The surface this minibinder covered on the spore protease YyaC was mostly helical. Lysines and arginines lay around a tyrosine, a leucine and a methionine, and two helices of the 80-residue binder rested against them.

Target sequence: MLLRPQVLHECINTECESALKAFSDILYMIIKKGIINGYKSIVFVCIGTDRSTGDSLGPLVGYKIGKLKMKNIHVHGDLDNPVHAKNIDETMKMIYEKYNKPFVVAIDACLGRMEHVGYINIGEGPIKPGSGVNKNLNPVGDMHITGIVNFGGFMDFLVLQNTRLSLVMKIADIISMGIRYVLRKMSTSSEVMSLFYDCE

Starting binder: NEERIEALLAILDTIDDEQQYYFELYRYHRRKYKRLQAQGNHGEESKYHRRKAKEYIAITNALINLFKAVDDILQEVMAQ

All structures and outcomes here were computed rather than measured, by comparing how well predicted interfaces ranked. Each design was made from the best so far, called the reference, and judged against it. Swapped residues always belong to the binder.

The first design put arginine in place of Leu12, glutamate in place of Lys68 and aspartate in place of Gln75. It ranked far worse. Leu12 had rested on the target's Arg184 and Lys68 on its Met177 and Arg180, while Gln75 only grazed the surface. The variant could not be placed reliably, leaving the cause open.

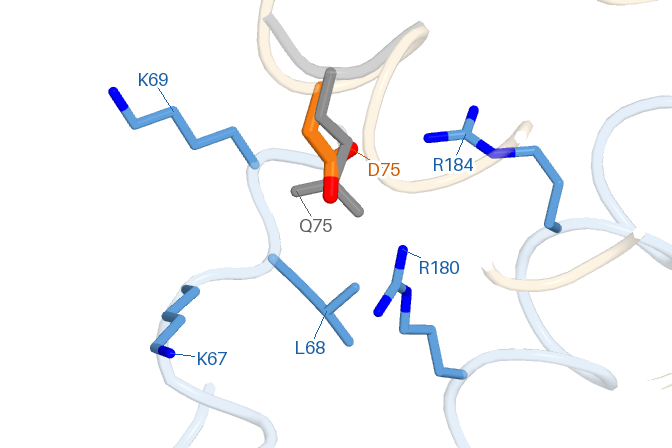
Aspartate in place of Gln75, overlaid on the reference pose near target Lys67, Arg180 and Arg184, with the old side chain gray, the new one orange and target residues blue. In every panel, a dashed line is a polar contact in that particular model; only those that persist from model to model count as bonds in the text.

With aspartate in place of Gln19, lysine in place of Phe23 and arginine in place of Asn61, computed binding fell sharply. The original residues had touched target Lys21, Tyr181 and the Glu17 backbone. No dependable pose emerged, though a new lysine facing target Lys21 may have been repelled.

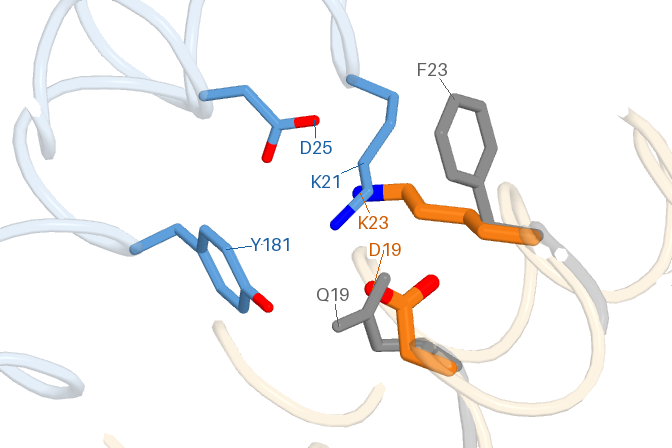
Aspartate in place of Gln19 and lysine in place of Phe23, overlaid on the reference pose by target Lys21, Asp25 and Tyr181.

Glycine in place of Asp13, with serine in place of both Ile57 and Phe67, ranked worse. The binding mode became uncertain. These small residues probably gave up Asp13's hydrogen bond to target Thr188 and the packing supplied by isoleucine and phenylalanine.

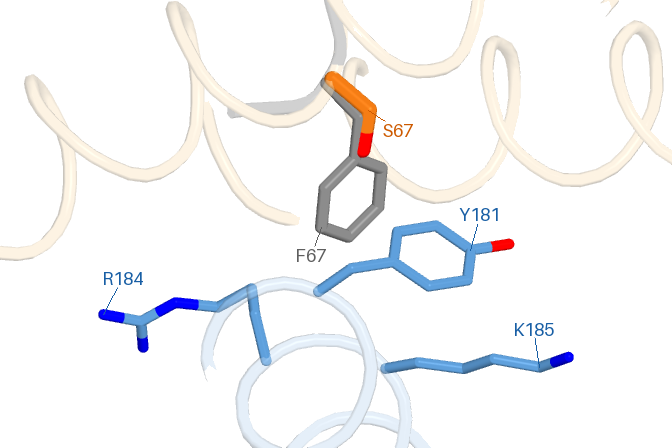
Serine in place of Phe67, overlaid on the reference pose by target Tyr181, Arg184 and Lys185.

Aspartate in place of Phe23, alone, was expected to reduce affinity greatly. The ring had lain against target Lys21, and without it the model found no convincing arrangement. This suggests that covering the lysine's hydrocarbon stem mattered more here than offering an opposite charge.

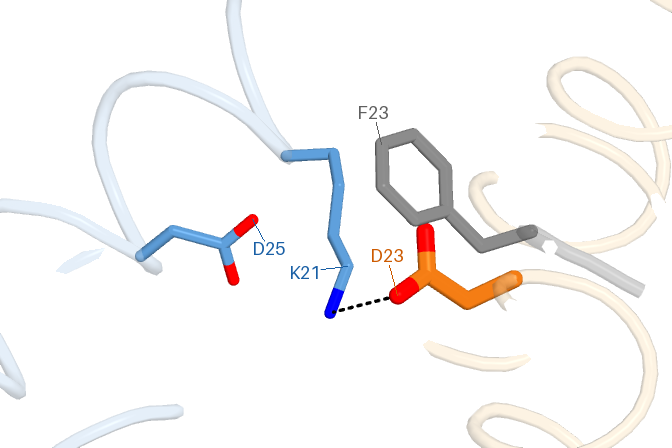
Aspartate in place of Phe23, with target Lys21 and Asp25.

Next came glutamine in place of Asp13, tyrosine in place of Phe67 and serine in place of Asp71. The design underperformed badly in silico. Serine could not keep Asp71's salt bridges to target Arg180 and Arg184, but with three swaps and no trustworthy pose, none could be singled out.

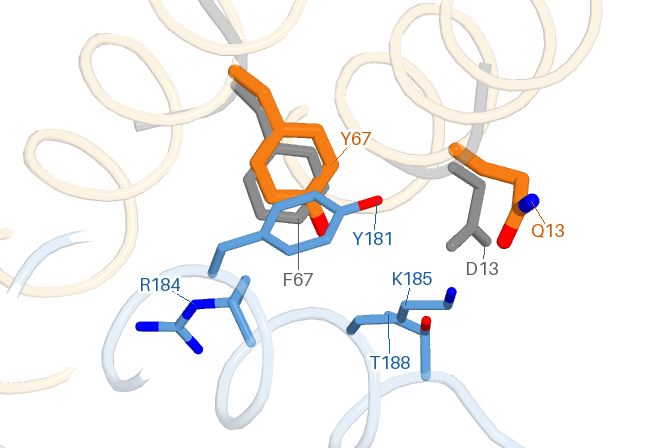
Tyrosine in place of Phe67 and glutamine in place of Asp13, overlaid on the reference pose by target Tyr181, Arg184, Lys185 and Thr188.

Isoleucine in place of Gln19, tyrosine in place of Phe23 and leucine in place of Ile64 ranked far better, and all three entered the reference. Where Gln19 had hydrogen-bonded to target Lys21 and Tyr181, isoleucine packed against them. Tyr23 still covered target Lys21, and Leu64 kept the contacts with target Leu20, Lys21 and Tyr181. Binder Asp16 gained packing on that tyrosine but lost its salt bridge to target Lys185. A snugger nonpolar patch may explain the gain, which belonged to the swaps as a group.

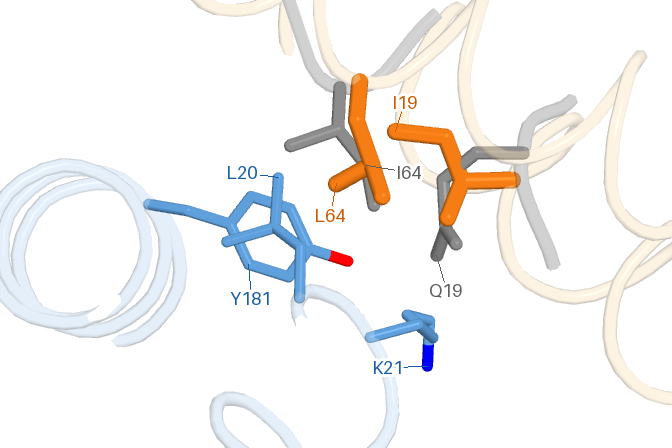
Leucine in place of Ile64 and isoleucine in place of Gln19, with target Leu20, Lys21 and Tyr181.

Phenylalanine in place of Tyr23, histidine in place of Asp71 and alanine in place of Asp72 sent computed binding steeply down. Both aspartates had paired with target Arg180, and Asp71 with Arg184 too. Removing the acids together was a plausible cause, although the new pose was too uncertain to read.

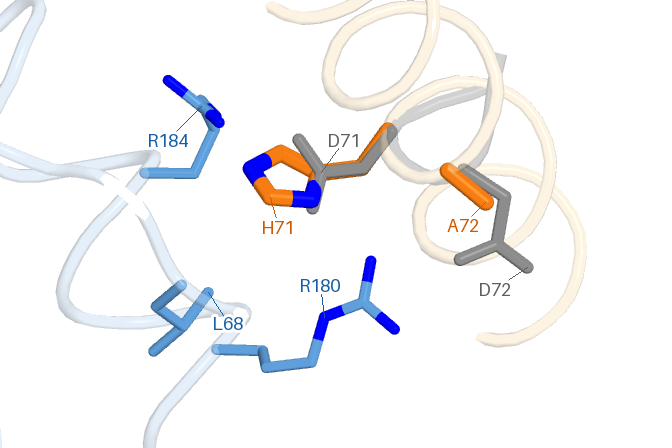
Histidine in place of Asp71 and alanine in place of Asp72, overlaid on the reference pose by target Leu68, Arg180 and Arg184.

Threonine in place of Ile57 ranked worse. Isoleucine had leaned on target Glu17 and Ser18, whereas the smaller, more polar threonine made no lasting contact. The binder shifted and lost contacts with target Tyr181 and Thr188, so Ile57 probably helped hold it in register.

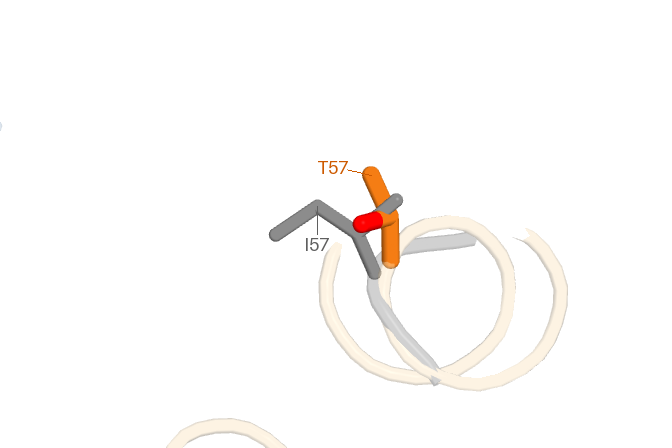
Threonine in place of Ile57, with the old binder overlaid on the new pose.

With aspartate in place of Phe67, the design ranked far worse. Aspartate still touched target Tyr181, but traded packing on Arg184 for a salt bridge. Binder Asp13 let go of target Thr188, and binder Asp16 lost its hydrogen bond to target Tyr181. Charge pairing apparently could not replace the ring's broad surface.

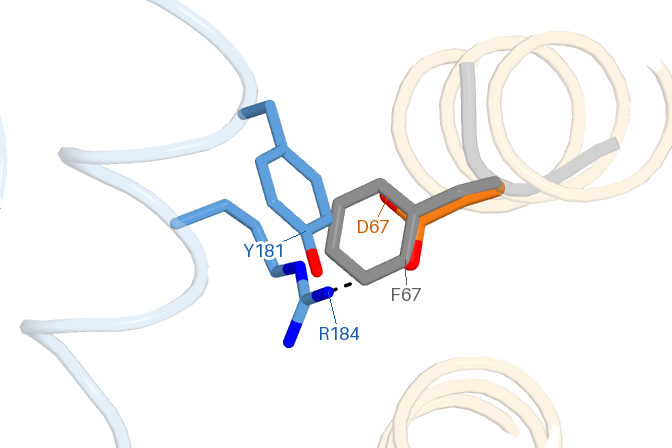
Aspartate in place of Phe67, with target Tyr181 and Arg184.

Arginine in place of Asn61 was expected to reduce affinity sharply. Asparagine had hydrogen-bonded to the backbone of target Glu17. Arginine found no stable partner and the binder sat differently, perhaps because the side chain was too long for that close approach.

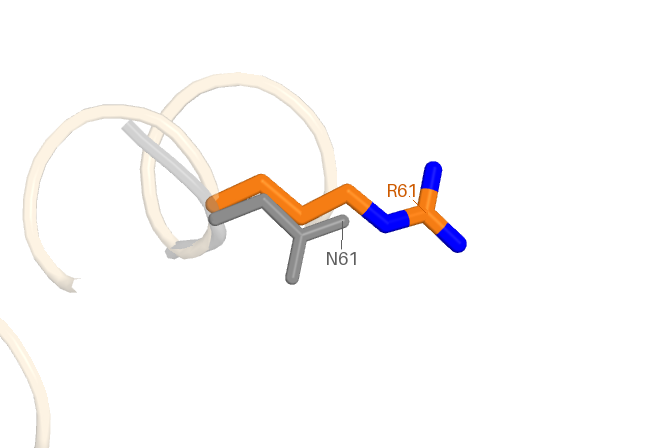
Arginine in place of Asn61, with the old binder overlaid on the new pose.

Valine in place of Ile19 left computed binding about level. The shorter side chain kept target Lys21 but no longer packed on Tyr181, suggesting that this contact was dispensable. The reference retained isoleucine.

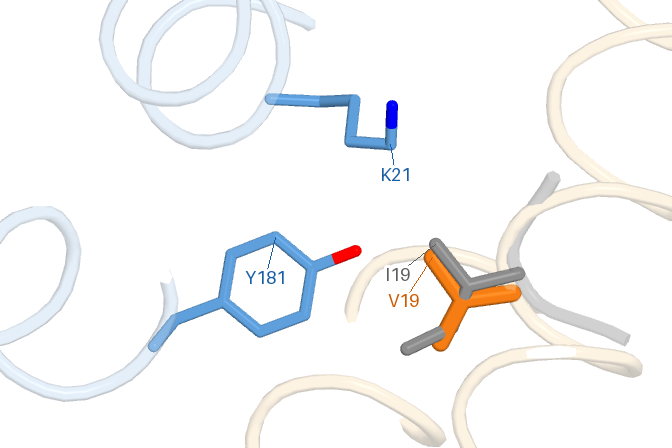
Valine in place of Ile19, with target Lys21 and Tyr181.

Glutamate in place of Met78 outperformed the reference in silico and was carried forward. Methionine had hardly reached target Arg184, while glutamate formed a salt bridge with it, the likely source of the gain. Binder Leu9 also met target Thr188, and binder Gln20 regained a hydrogen bond to target Lys21.

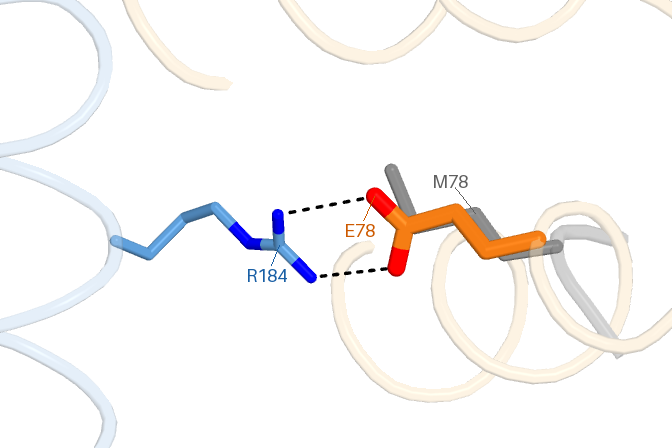
Glutamate in place of Met78, with target Arg184.

Glutamate in place of Gln20, leucine in place of Lys68 and serine in place of Asp71 followed. Computed binding went up, making this the reference. Position 20 exchanged hydrogen bonds for salt bridges to target Lys21 and Lys185, despite the target's nearby Asp25. Binder Leu68 kept the packing on target Met177 and Arg180, added Tyr181 and removed a positive charge from beside the arginine. Ser71 gave up the aspartate's salt bridges but hydrogen-bonded to target Arg184, and binder Gln75 reached the backbone of target Lys67 and Lys69. Better charge matching may have helped, though no swap was tested alone.

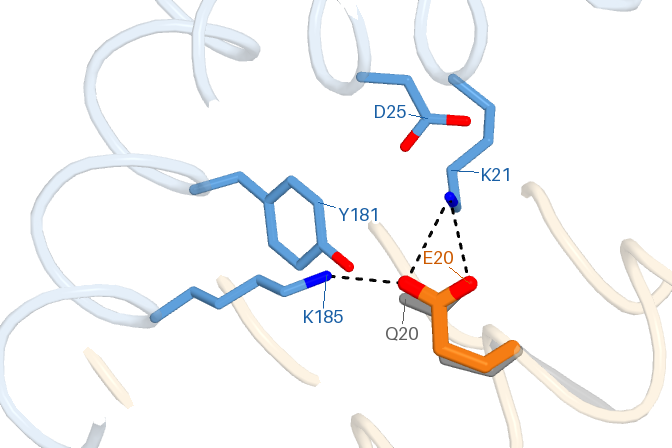
Glutamate in place of Gln20, with target Lys21, Asp25, Tyr181 and Lys185.

Aspartate in place of each of Glu20, Leu64 and Glu78 ranked far worse. Asp20 preserved the salt bridges, but Asp64 lost target Lys21 and Tyr181, and Asp78 no longer held target Arg184. A charge in the nonpolar patch and a shorter reach at position 78 could both have hurt.

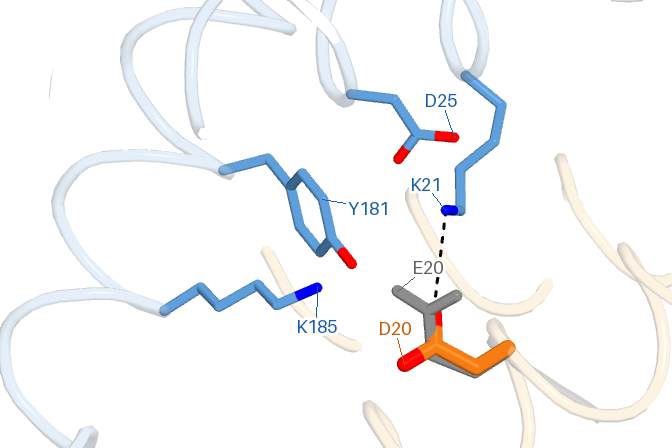
Aspartate in place of Glu20, with target Lys21, Asp25, Tyr181 and Lys185.

Phenylalanine in place of Tyr23, now alone, ranked about the same, and tyrosine stayed. Either ring covered target Lys21, so the hydroxyl seemed unimportant. That pointed to the swaps at 71 and 72 as the trouble in the earlier design that restored this phenylalanine.

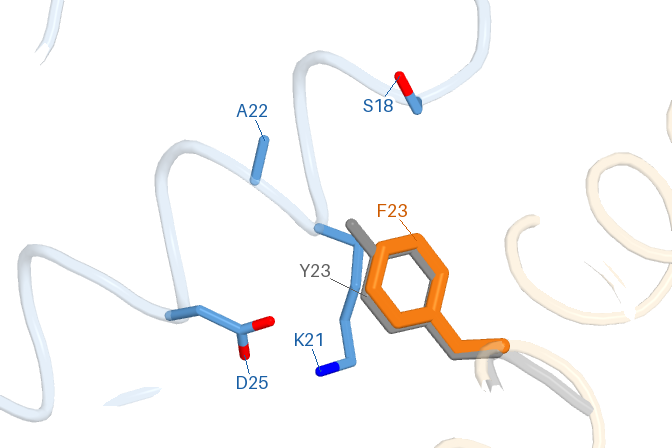
Phenylalanine in place of Tyr23, with target Ser18, Lys21, Ala22 and Asp25.

Tyrosine in place of Ile57, tryptophan in place of Phe67 and glutamate in place of Asp72 underperformed heavily in silico. Each enlarged a residue already touching the target. Crowding was possible, but the model offered no reliable contacts to check.

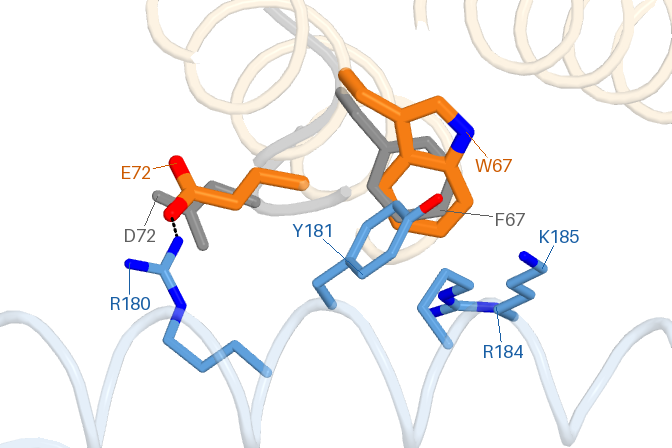
Tryptophan in place of Phe67 and glutamate in place of Asp72, with target Arg180, Tyr181, Arg184 and Lys185.

With leucine in place of Ile19, proline in place of Glu20 and arginine in place of Leu74, computed binding dropped steeply. Leu19 kept isoleucine's partners, but proline lost the salt bridges and may have distorted the helix. Arg74 set a positive charge beside target Arg184, where leucine had packed, and binder Leu12 and Ser71 lost interactions with that target residue.

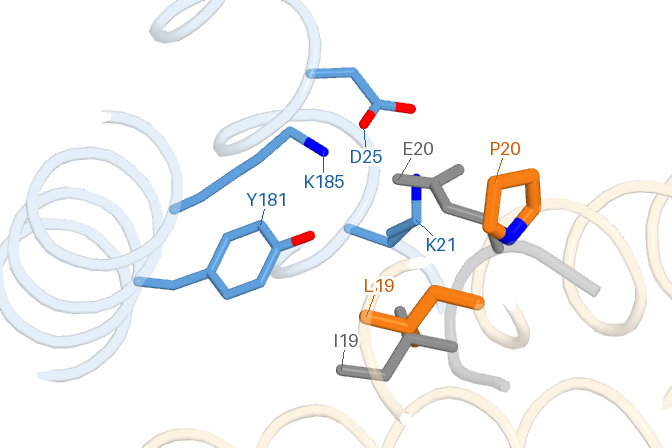
Leucine in place of Ile19 and proline in place of Glu20, with target Lys21, Asp25, Tyr181 and Lys185.

Tyrosine in place of Phe67, aspartate in place of Ser71 and glutamate in place of Gln75 left predicted affinity essentially unchanged, and the reference stood. Tyr67 hydrogen-bonded to the backbone of target Lys185, and Asp71 recovered its salt bridges, but Glu75 lost glutamine's hold on the target loop. Gains and losses may have cancelled.

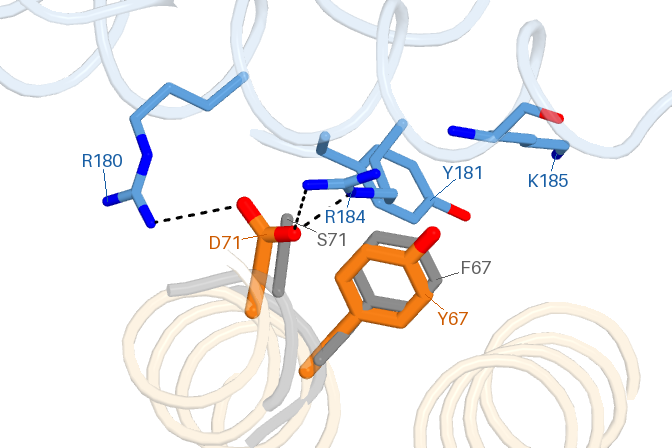
Tyrosine in place of Phe67 and aspartate in place of Ser71, with target Arg180, Tyr181, Arg184 and Lys185.

The best design overall carried Ile19, Glu20, Tyr23, Leu64, Leu68, Ser71 and Glu78. It ranked far better than the start, with a confidently predicted interface.

Final binder: NEERIEALLAILDTIDDEIEYYYELYRYHRRKYKRLQAQGNHGEESKYHRRKAKEYIAITNALLNLFLAVSDILQEVEAQ

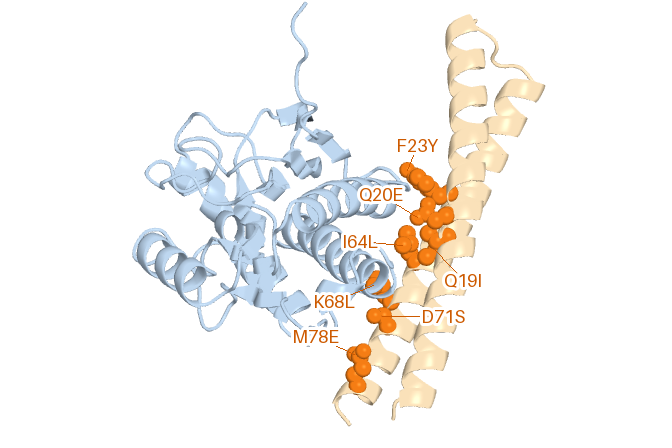
The final complex, with the target pale blue, the binder pale orange and side chains that differ from the start as orange spheres.

The predictions favored a nonpolar center over target Leu20, Lys21, Met177 and Tyr181. On the binder, that meant isoleucine or valine at 19, phenylalanine or tyrosine at 23, and phenylalanine at 67, where tyrosine was tolerated in one combination. Leucines at 64 and 68 completed the patch, though both arrived alongside other swaps. At the edge by target Glu17, the model preferred keeping binder Ile57 for packing and Asn61 for its hydrogen bond.

Around that center, the predictions favored acids that could reach the target's positive charges: binder Glu78 toward Arg184 and, on evidence from combined swaps, Glu20 toward Lys21 and Lys185 and Asp72 toward Arg180. Binder position 71 accommodated serine or aspartate. The clearest things to avoid were aspartate at 23 or 67, threonine at 57 and arginine at 61. Aspartate at 64, proline at 20 and arginine at 74 were suspect too, but were tried only in combination.